# Exploring substitutions in a minibinder for a DUF3168 protein

The target is a DUF3168 domain-containing protein from Sphingomonas.

Target sequence: MSASINTGVTNHDDITALRLRFLDAWDDLTPVIIPGADEADDEPATAYVVLNVFPNDEDRLTIGYQPDYEAKGIVWIDVYSPLADKDAAAWSLADRAASIFRDWRSDDGRIRCETASFRNGADEGKFMRLIVNLAYRARH

Starting binder sequence: HNKHRKELTEKQKADARKFFMNILLNAKPTDDEMIAAIELYADFTGLNLDTLIEIYEEVKIEYLEYMKEKEGQ

Predicted starting complex, target first:
């Protein structure tokens, strides 16, 4: 009896891989908050980032007995930097965050990211906020 | 000649609504920040941007009502 092969790869697997890539490459440069994975009682007093991964549903890429699927979504990184540390500190962190995924592909080759975009967010209290967005694609 | 293909399927609408609500709940973007994300979404889905913005406006109303109810408790 031949078994039908289905990878079983999920959006949660994609989210996990992207989170692990970011955490490894960020190497504790600042605290990282991951909504839904962390208990976020208090915001840090120092610069910090908030990492969100927003998946969309899969698109079927092929037809046949063992179809390929592709999931897409957005990596959304909020960089919060104290206003007292000046603009350059915030932009240095934002550029660092974007570089993590630039020209990156997951170890198994199935996930890659598009070029990052940047936007100023509204200041929040004593923090400057910068937003880094990247689209990602993941084979399932 | 692609005018008739601008309609989103019910699945596409549902996917977009879920996607936008997740951003609102977890990133709390301004309208400008959300529009930038919707442009990325339109690009990778191939869906009509104006239609997606209309969907966002509906989702935003739901989000704001949710936030009012949460604060009114």
């Amino acid at each position: 009896m031949s078994a039908s092969i289905n990878t079983g790869v999920t959006n949660h697997d994609d989210i996990t891989a992207l989170r692990l890539r970011f955490l490894d490459a960020w190497d504790d440069l600042t605290p990282v908050i991951i909504p839904g994975a962390d208990e976020a009682d208090d915001e840090p007093a120092t610069a910090y980032v908030v990492l969100n991964v927003f998946p969309n549903d899969e698109d079927r890429l092929t037809i046949g007995y063992q179809p390929d699927y592709e999931a897409k979504g957005i990596v959304w990184i909020d960089v919060y930097s104290p206003l007292a540390d000046k603009d350059a500190a915030a932009w240095s962190l934002a550029d660092r965050a974007a570089s993590i995924f630039r020209d990156w592909r997951s170890d198994d080759g199935r996930i890659r990211c598009e070029t990052a975009s940047f936007r100023n967010g509204a200041d929040e209290g004593k923090f400057m906020r910068l937003i880094v967005n990247l689209a990602y694609r993941a084979r399932h | 000649h692609n005018k008739h293909r601008k309609e989103l399927t019910e699945k596409q609408k549902a996917d977009a609504r879920k996607f936008f609500m997740n951003i609102l709940l977890n990133a709390k973007p301004t309208d400008d920040e959300m529009i930038a994300a919707i442009e990325l979404y339109a690009d990778f889905t191939g869906l009509n941007l104006d239609t997606l913005i209309e969907i966002y406006e509906e989702v935003k109303i739901e989000y704001l009502e949710y936030m009012k109810e949460k604060e009114g408790q």

All structures and binding outcomes here are computed predictions, with no experimental measurements behind them.

## 1. R5H, K11E, F19M and A37M

Binder F19 lies against target F54, P55, N56 and I74. Binder K11 grazes target D57 and E58, binder A37 grazes target I74 and W76, and binder R5 has no steady partner. What do R5H, K11E, F19M and A37M do together?

Predicted binding is about the same, so the starting sequence remains the working design. Binder M19 keeps only target F54 and N56, while M37 meets target I74, W76 and N133. Added contact at one methionine may offset losses at the other.

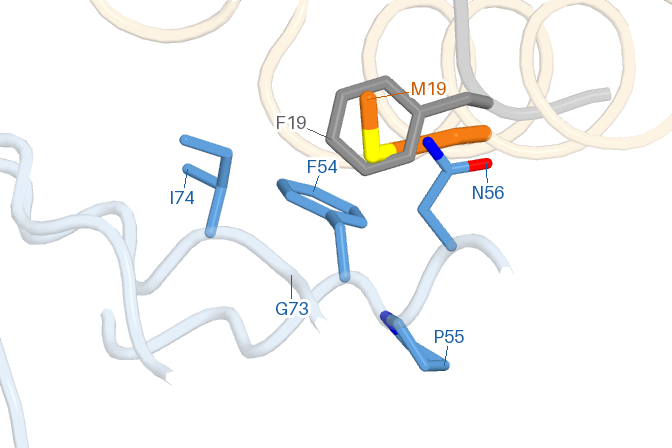
F19M near target F54, N56 and I74, with the old side chain gray, the new one orange and target residues blue. In every panel, a dashed line is a polar contact in that particular model; the text goes by what most predictions agree on, which may be fewer bonds.

## 2. K11I, A36N, Y41F and F44M

Binder Y41 hydrogen-bonds to target N56, and F44 covers target K72, G73 and I74. Binder K11 and A36 make only glancing contacts. How does a variant with K11I, A36N, Y41F and F44M fare?

It ranks about level and is set aside. Without the hydroxyl, binder F41 loses its hydrogen bond but still touches target N56. Binder N36 bonds to target S117, and M44 shifts toward target A135, Y136 and R137. These gains and losses may cancel.

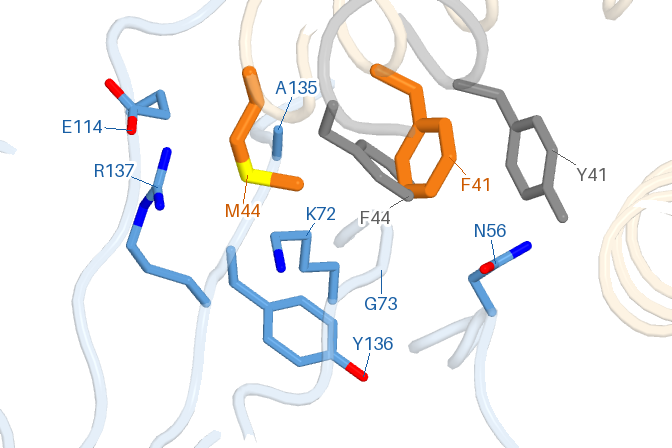
F44M and Y41F with target N56, K72, A135 and R137.

## 3. D15N

Binder D15, on the first helix, touches target D57, bringing two negative charges close. What follows from D15N?

Predicted affinity is higher, and D15N enters the working design. Binder N15 stays against target D57 and hydrogen-bonds to its backbone, while binder K11 gains contact with target D59. The likely explanation is that asparagine, similar in size to aspartate, removes the repulsion and supplies a hydrogen-bond donor.

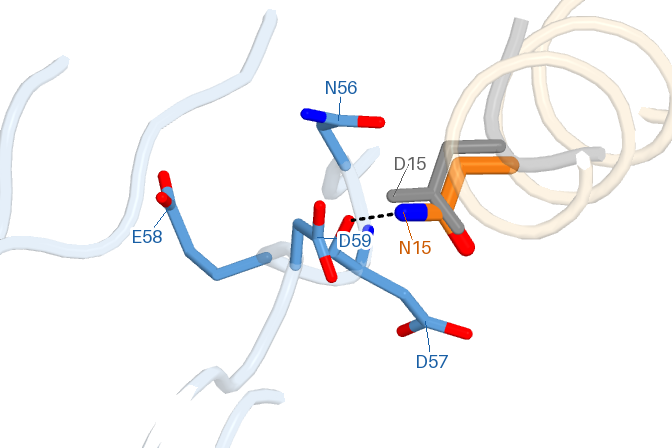
D15N beside target N56, D57, E58 and D59.

## 4. Q12H, F19D, A36R and L40S

Binder F19 and L40 both touch target I74, A36 now rests against target R119, and Q12 skims target D59. What is the effect of Q12H, F19D, A36R and L40S?

The variant ranks far worse and cannot be reliably placed on the target. Replacing two hydrophobic side chains with small polar ones probably weakens the interface, and binder R36 may repel target R119. No single substitution can be assigned the blame.

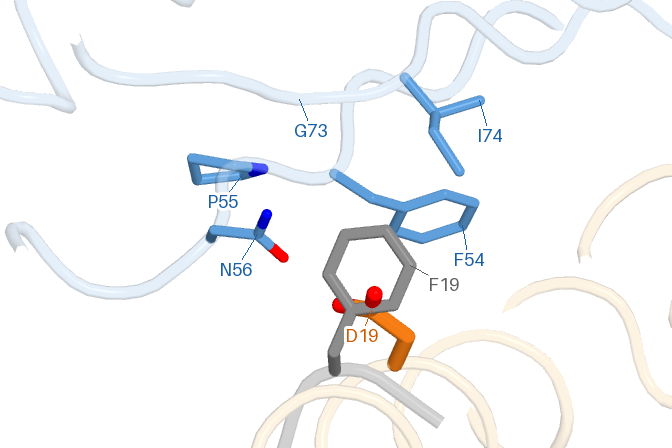
F19D with target F54, P55, N56 and I74.

## 5. K18Q, F19Y, P29A and D32N

Binder K18 forms a salt bridge with target D57, and F19 occupies the patch around target F54. Binder P29 leans on target W76, and D32 brushes target R119. How do K18Q, F19Y, P29A and D32N affect the design?

Predicted binding is much weaker. The salt bridge disappears, and binder N15 also loses target D57, although A29 retains target W76. Binder Y19 hydrogen-bonds to the backbones of target F54 and I74. Both the lost contacts and the cost of burying a hydroxyl could contribute.

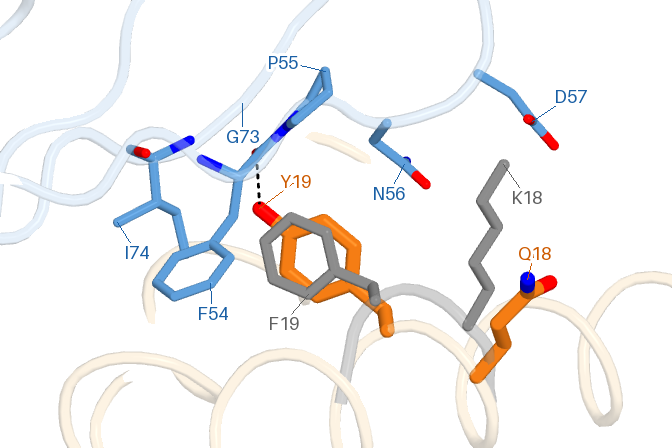
F19Y and K18Q alongside target F54, D57 and I74.

## 6. I23L, D32E, A37Y and F44E

Binder I23 touches target F54 and W76, while F44 spans target N56 and K72 through I74. Binder D32 lightly contacts target R119, as A37 does target I74 and W76. What happens with I23L, D32E, A37Y and F44E?

The combination is predicted to diminish binding sharply, and no dependable bound arrangement emerges. A tyrosine may be too large for the space around binder position 37, and glutamate at 44 removes a broad nonpolar surface.

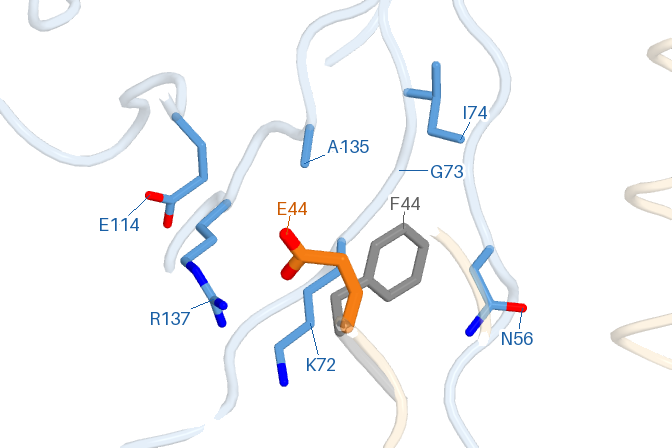
F44E near target K72, G73 and I74, with the variant laid onto the earlier design's pose.

## 7. L40F

Binder L40, on the second helix, sits against target I74. What does L40F do alone?

The variant is predicted to bind far more weakly. Binder F40 keeps target I74 and adds target S117 and N133, so the contacts do not explain the drop. The larger, stiffer ring may fit awkwardly among its present neighbors.

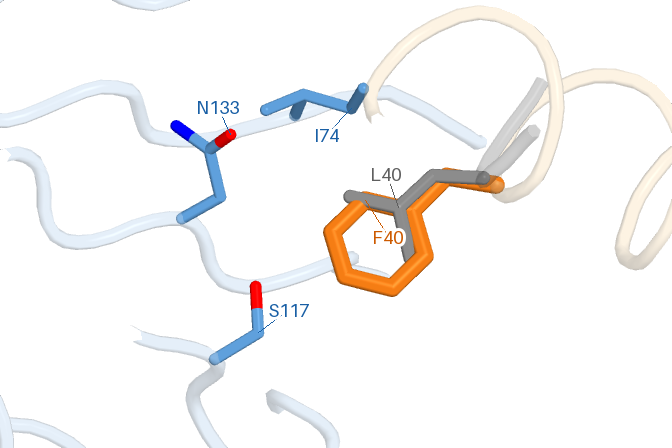
L40F with target I74, S117 and N133.

## 8. Q12H, N15H, P29W and F44E

Binder Q12 grazes target D59, and N15 bonds to the backbone of target D57. Binder P29 meets target W76, and F44 lies along target K72 through I74. Where do Q12H, N15H, P29W and F44E leave the design?

Predicted affinity is much lower, and the binder's placement is uncertain. Both variants containing F44E fare poorly, which casts suspicion on it without isolating it. Losing the asparagine or putting tryptophan in the binder's loop could also matter.

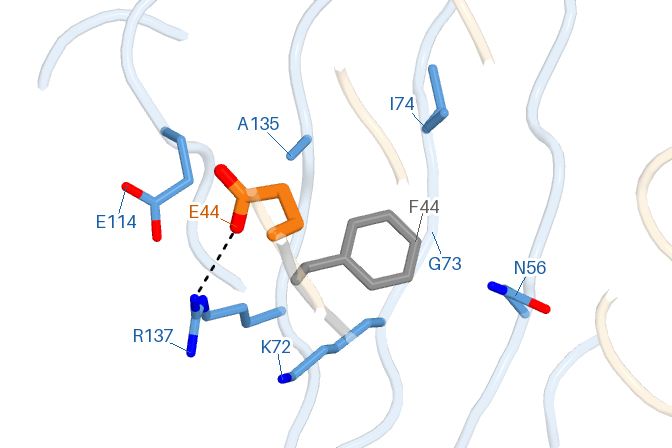
F44E shown with target N56, K72, I74 and E114.

## 9. E33K

Binder E33 forms a salt bridge with target R129 and touches target W76, R119 and I131. How does reversing its charge with E33K play out?

It ranks far worse, with no trustworthy model of the complex. The likely problem is that lysine brings a positive charge close to two target arginines, replacing attraction with repulsion.

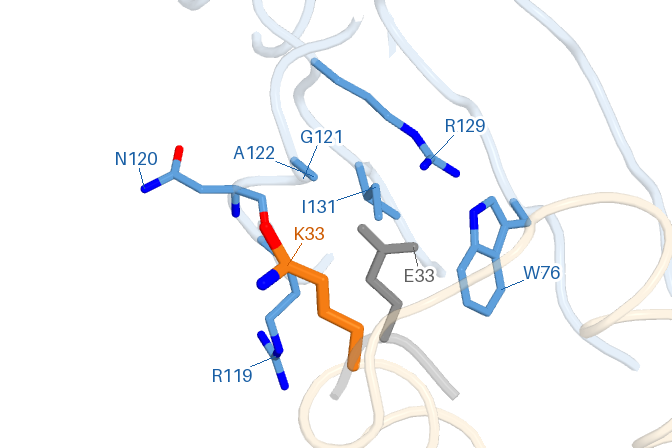
E33K near target W76, R119, R129 and I131.

## 10. N26Y

Binder N26 touches target F54 and makes a backbone hydrogen bond with target N52. Does N26Y make a difference?

Predicted affinity is essentially unchanged, so the working design keeps N26. Binder Y26 retains target F54 and reaches target P35, but the hydrogen bond is gone. This looks like an even trade of a polar interaction for ring contact.

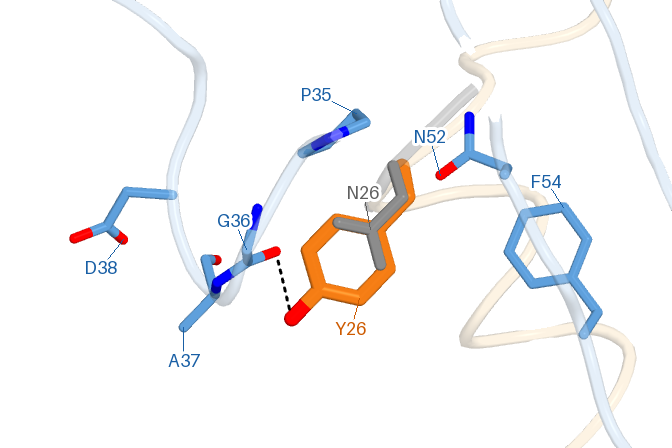
N26Y beside target P35, N52 and F54.

## 11. A36N

The methyl group of binder A36 rests against target R119. What comes of A36N?

The variant ranks about the same and is not kept. Binder N36 holds the arginine contact and adds hydrogen bonds to target S117 and N133. Polar groups give up bonds to water when they pair, which may leave little net benefit.

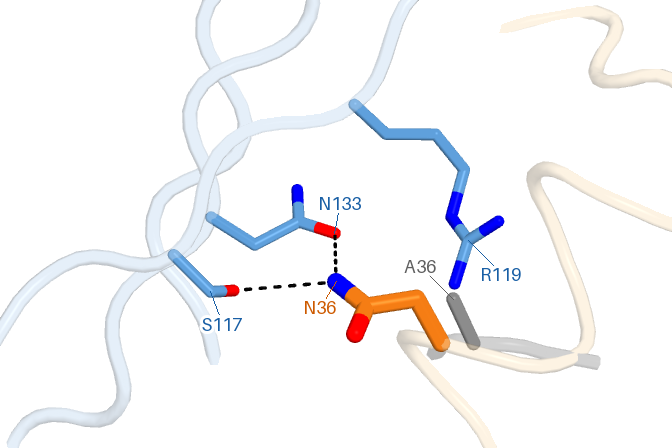
A36N with target S117, R119 and N133.

## 12. I23L, N26L, E33T and L40W

Binder I23 and N26 both touch target F54, E33 pairs with target R129, and L40 meets target I74. What is the result of I23L, N26L, E33T and L40W?

Predicted binding is far weaker, and the modelled complex is too uncertain to read contacts from. Tryptophan could crowd binder position 40, and leucine could fit position 23 less well. Threonine also cannot form the salt bridge, but these effects cannot be separated.

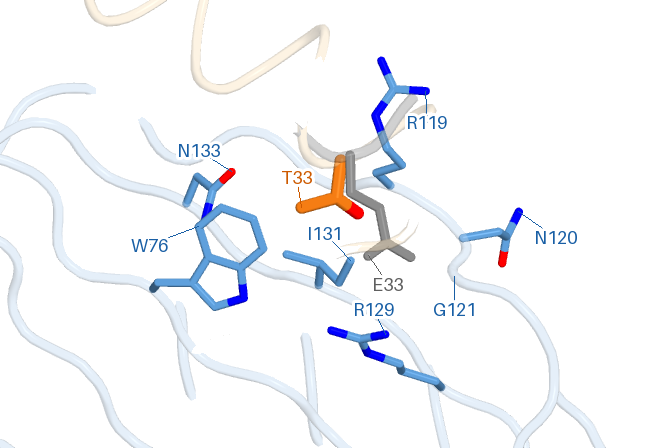
E33T near target W76, R119 and R129, with the variant superimposed on the earlier design's pose.

## 13. F19Y

The ring of binder F19 nestles among target F54, P55, N56 and I74. What does F19Y do without other substitutions?

The added hydroxyl is predicted to diminish binding greatly. Binder Y19 keeps those neighbors and bonds to the backbones of target F54 and I74. However, binder Y41 loses target N56, and binder N15 bonds to that residue while no longer resting against target D57. Accommodating the hydroxyl seems to disturb the surrounding fit more than the new bonds repay.

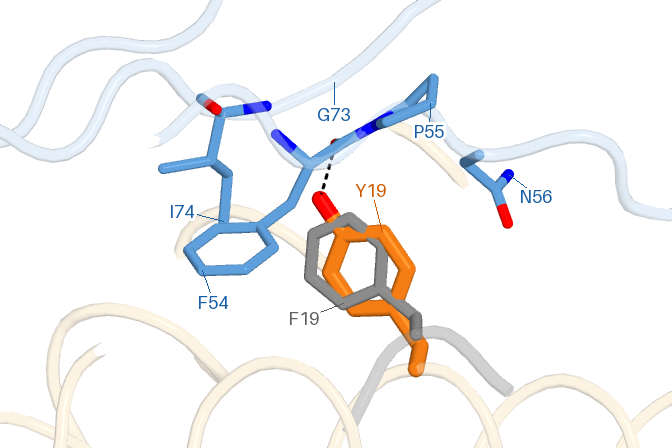
F19Y among target F54, P55, N56 and I74.

## 14. A16T, N26Y, L40F and Y41W

Binder A16 has no lasting contact, N26 meets target N52 and F54, L40 touches target I74, and Y41 hydrogen-bonds to target N56. How do A16T, N26Y, L40F and Y41W perform together?

The variant is predicted to bind more tightly, and all four substitutions join the working design. Binder W41 spreads over target N56, K72, G73 and I74, while F40 lies against target S117, N133, L134 and A135. Binder Y26 reaches target P35, T16 grazes target N56, and E33 gains a bond to the backbone of target A122. The hydrogen bond and salt bridge to target D57 are lost.

Alone, L40F ranks far worse and N26Y is neutral, so context matters. Plausibly, tryptophan takes over target I74 and lets the phenylalanine settle on the neighboring strands, though no variant isolates this pair.

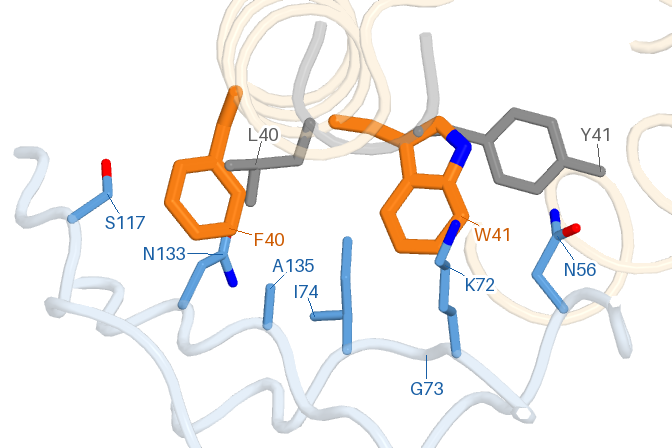
L40F and Y41W with target N56, K72, I74, S117, N133 and A135.

## 15. E33S

Binder E33 now touches target G121 and I131, bonds to the backbone of target A122, and pairs with target R129. What happens when E33S shortens it and removes its charge?

Predicted binding holds about steady, and the working design keeps E33. Binder S33 makes only faint contacts, while binder K28 gains a backbone hydrogen bond with target R129 that may compensate. The salt bridge appears dispensable here, suggesting that E33K suffers mainly from its positive charge, although that variant has a different background.

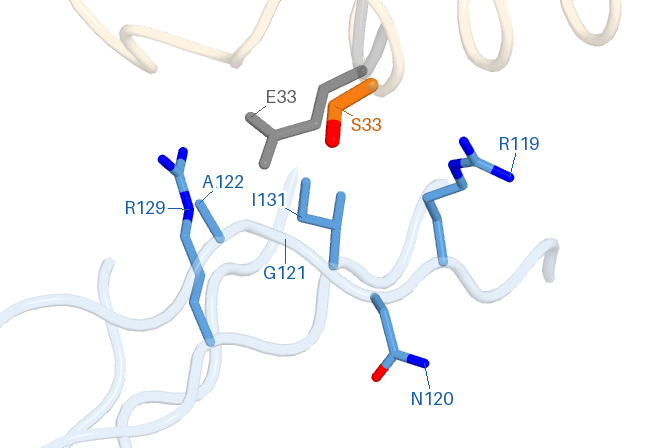
E33S near target G121, A122, R129 and I131.

## 16. K6S, Y26A, E33F and A37T

Binder K6 has no steady partner, Y26 touches target P35 and F54, E33 pairs with target R129, and A37 rests on target W76. What do K6S, Y26A, E33F and A37T bring?

Predicted affinity is much lower, and the variant is dropped. Binder A26 loses target P35. Binder F33 meets target W76, R119 and I131 without the glutamate's polar bonds, and T37 adds a hydrogen bond to target N133. Lost ring contact at 26 or extra bulk at 33 and 37 may be responsible.

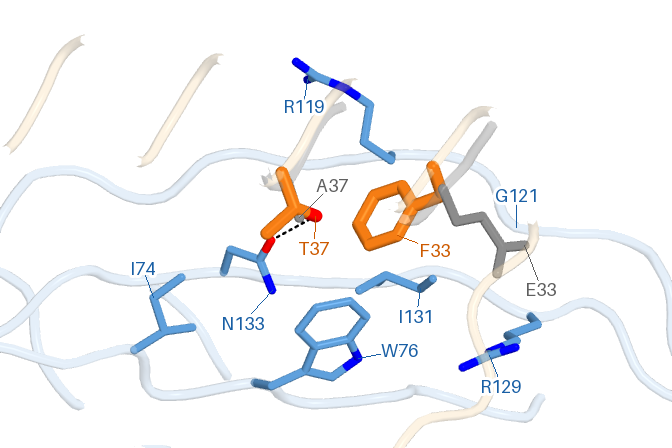
E33F and A37T with target W76, R119, R129 and N133.

## What this target wants from a binder

The best design overall carries D15N, A16T, N26Y, L40F and Y41W. It ranks better than the start and has a confidently modelled interface.

Final binder sequence: HNKHRKELTEKQKANTRKFFMNILLYAKPTDDEMIAAIEFWADFTGLNLDTLIEIYEEVKIEYLEYMKEKEGQ

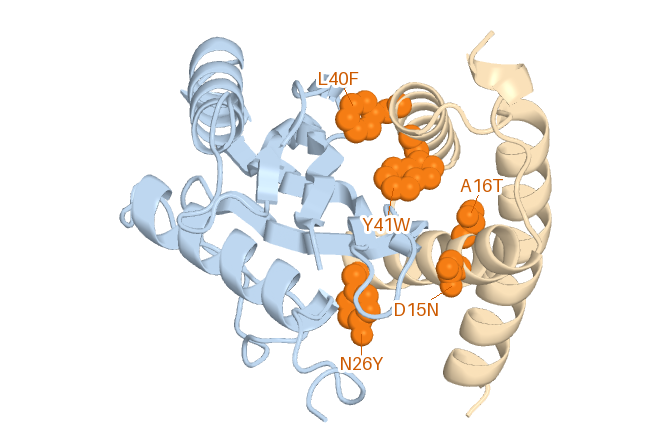
The whole final complex, with the target pale blue, the binder pale orange and side chains that differ from the start as orange spheres.

The predictions favor two helices laying nonpolar side chains across the target's strands. Binder F19, I23, A27 and the loop residue P29 cover the surface around target F54, I74 and W76. On the second helix, binder F40, W41 and F44 extend that cover toward target K72, N133 and A135, with F40 favored only in the combination that includes T16, Y26 and W41.

At the edges, the predictions favor neutral asparagine over aspartate at binder position 15, beside target D57. They accept glutamate or, in the final background, serine at 33, and tolerate alanine or asparagine at 36. They disfavor lysine at 33 and tyrosine at 19. Acidic residues at 19 or 44 also look risky, though they appear only in combinations. Extra hydrogen bonds alone do not reliably boost predicted binding: each side chain also has to suit the charge and space around it.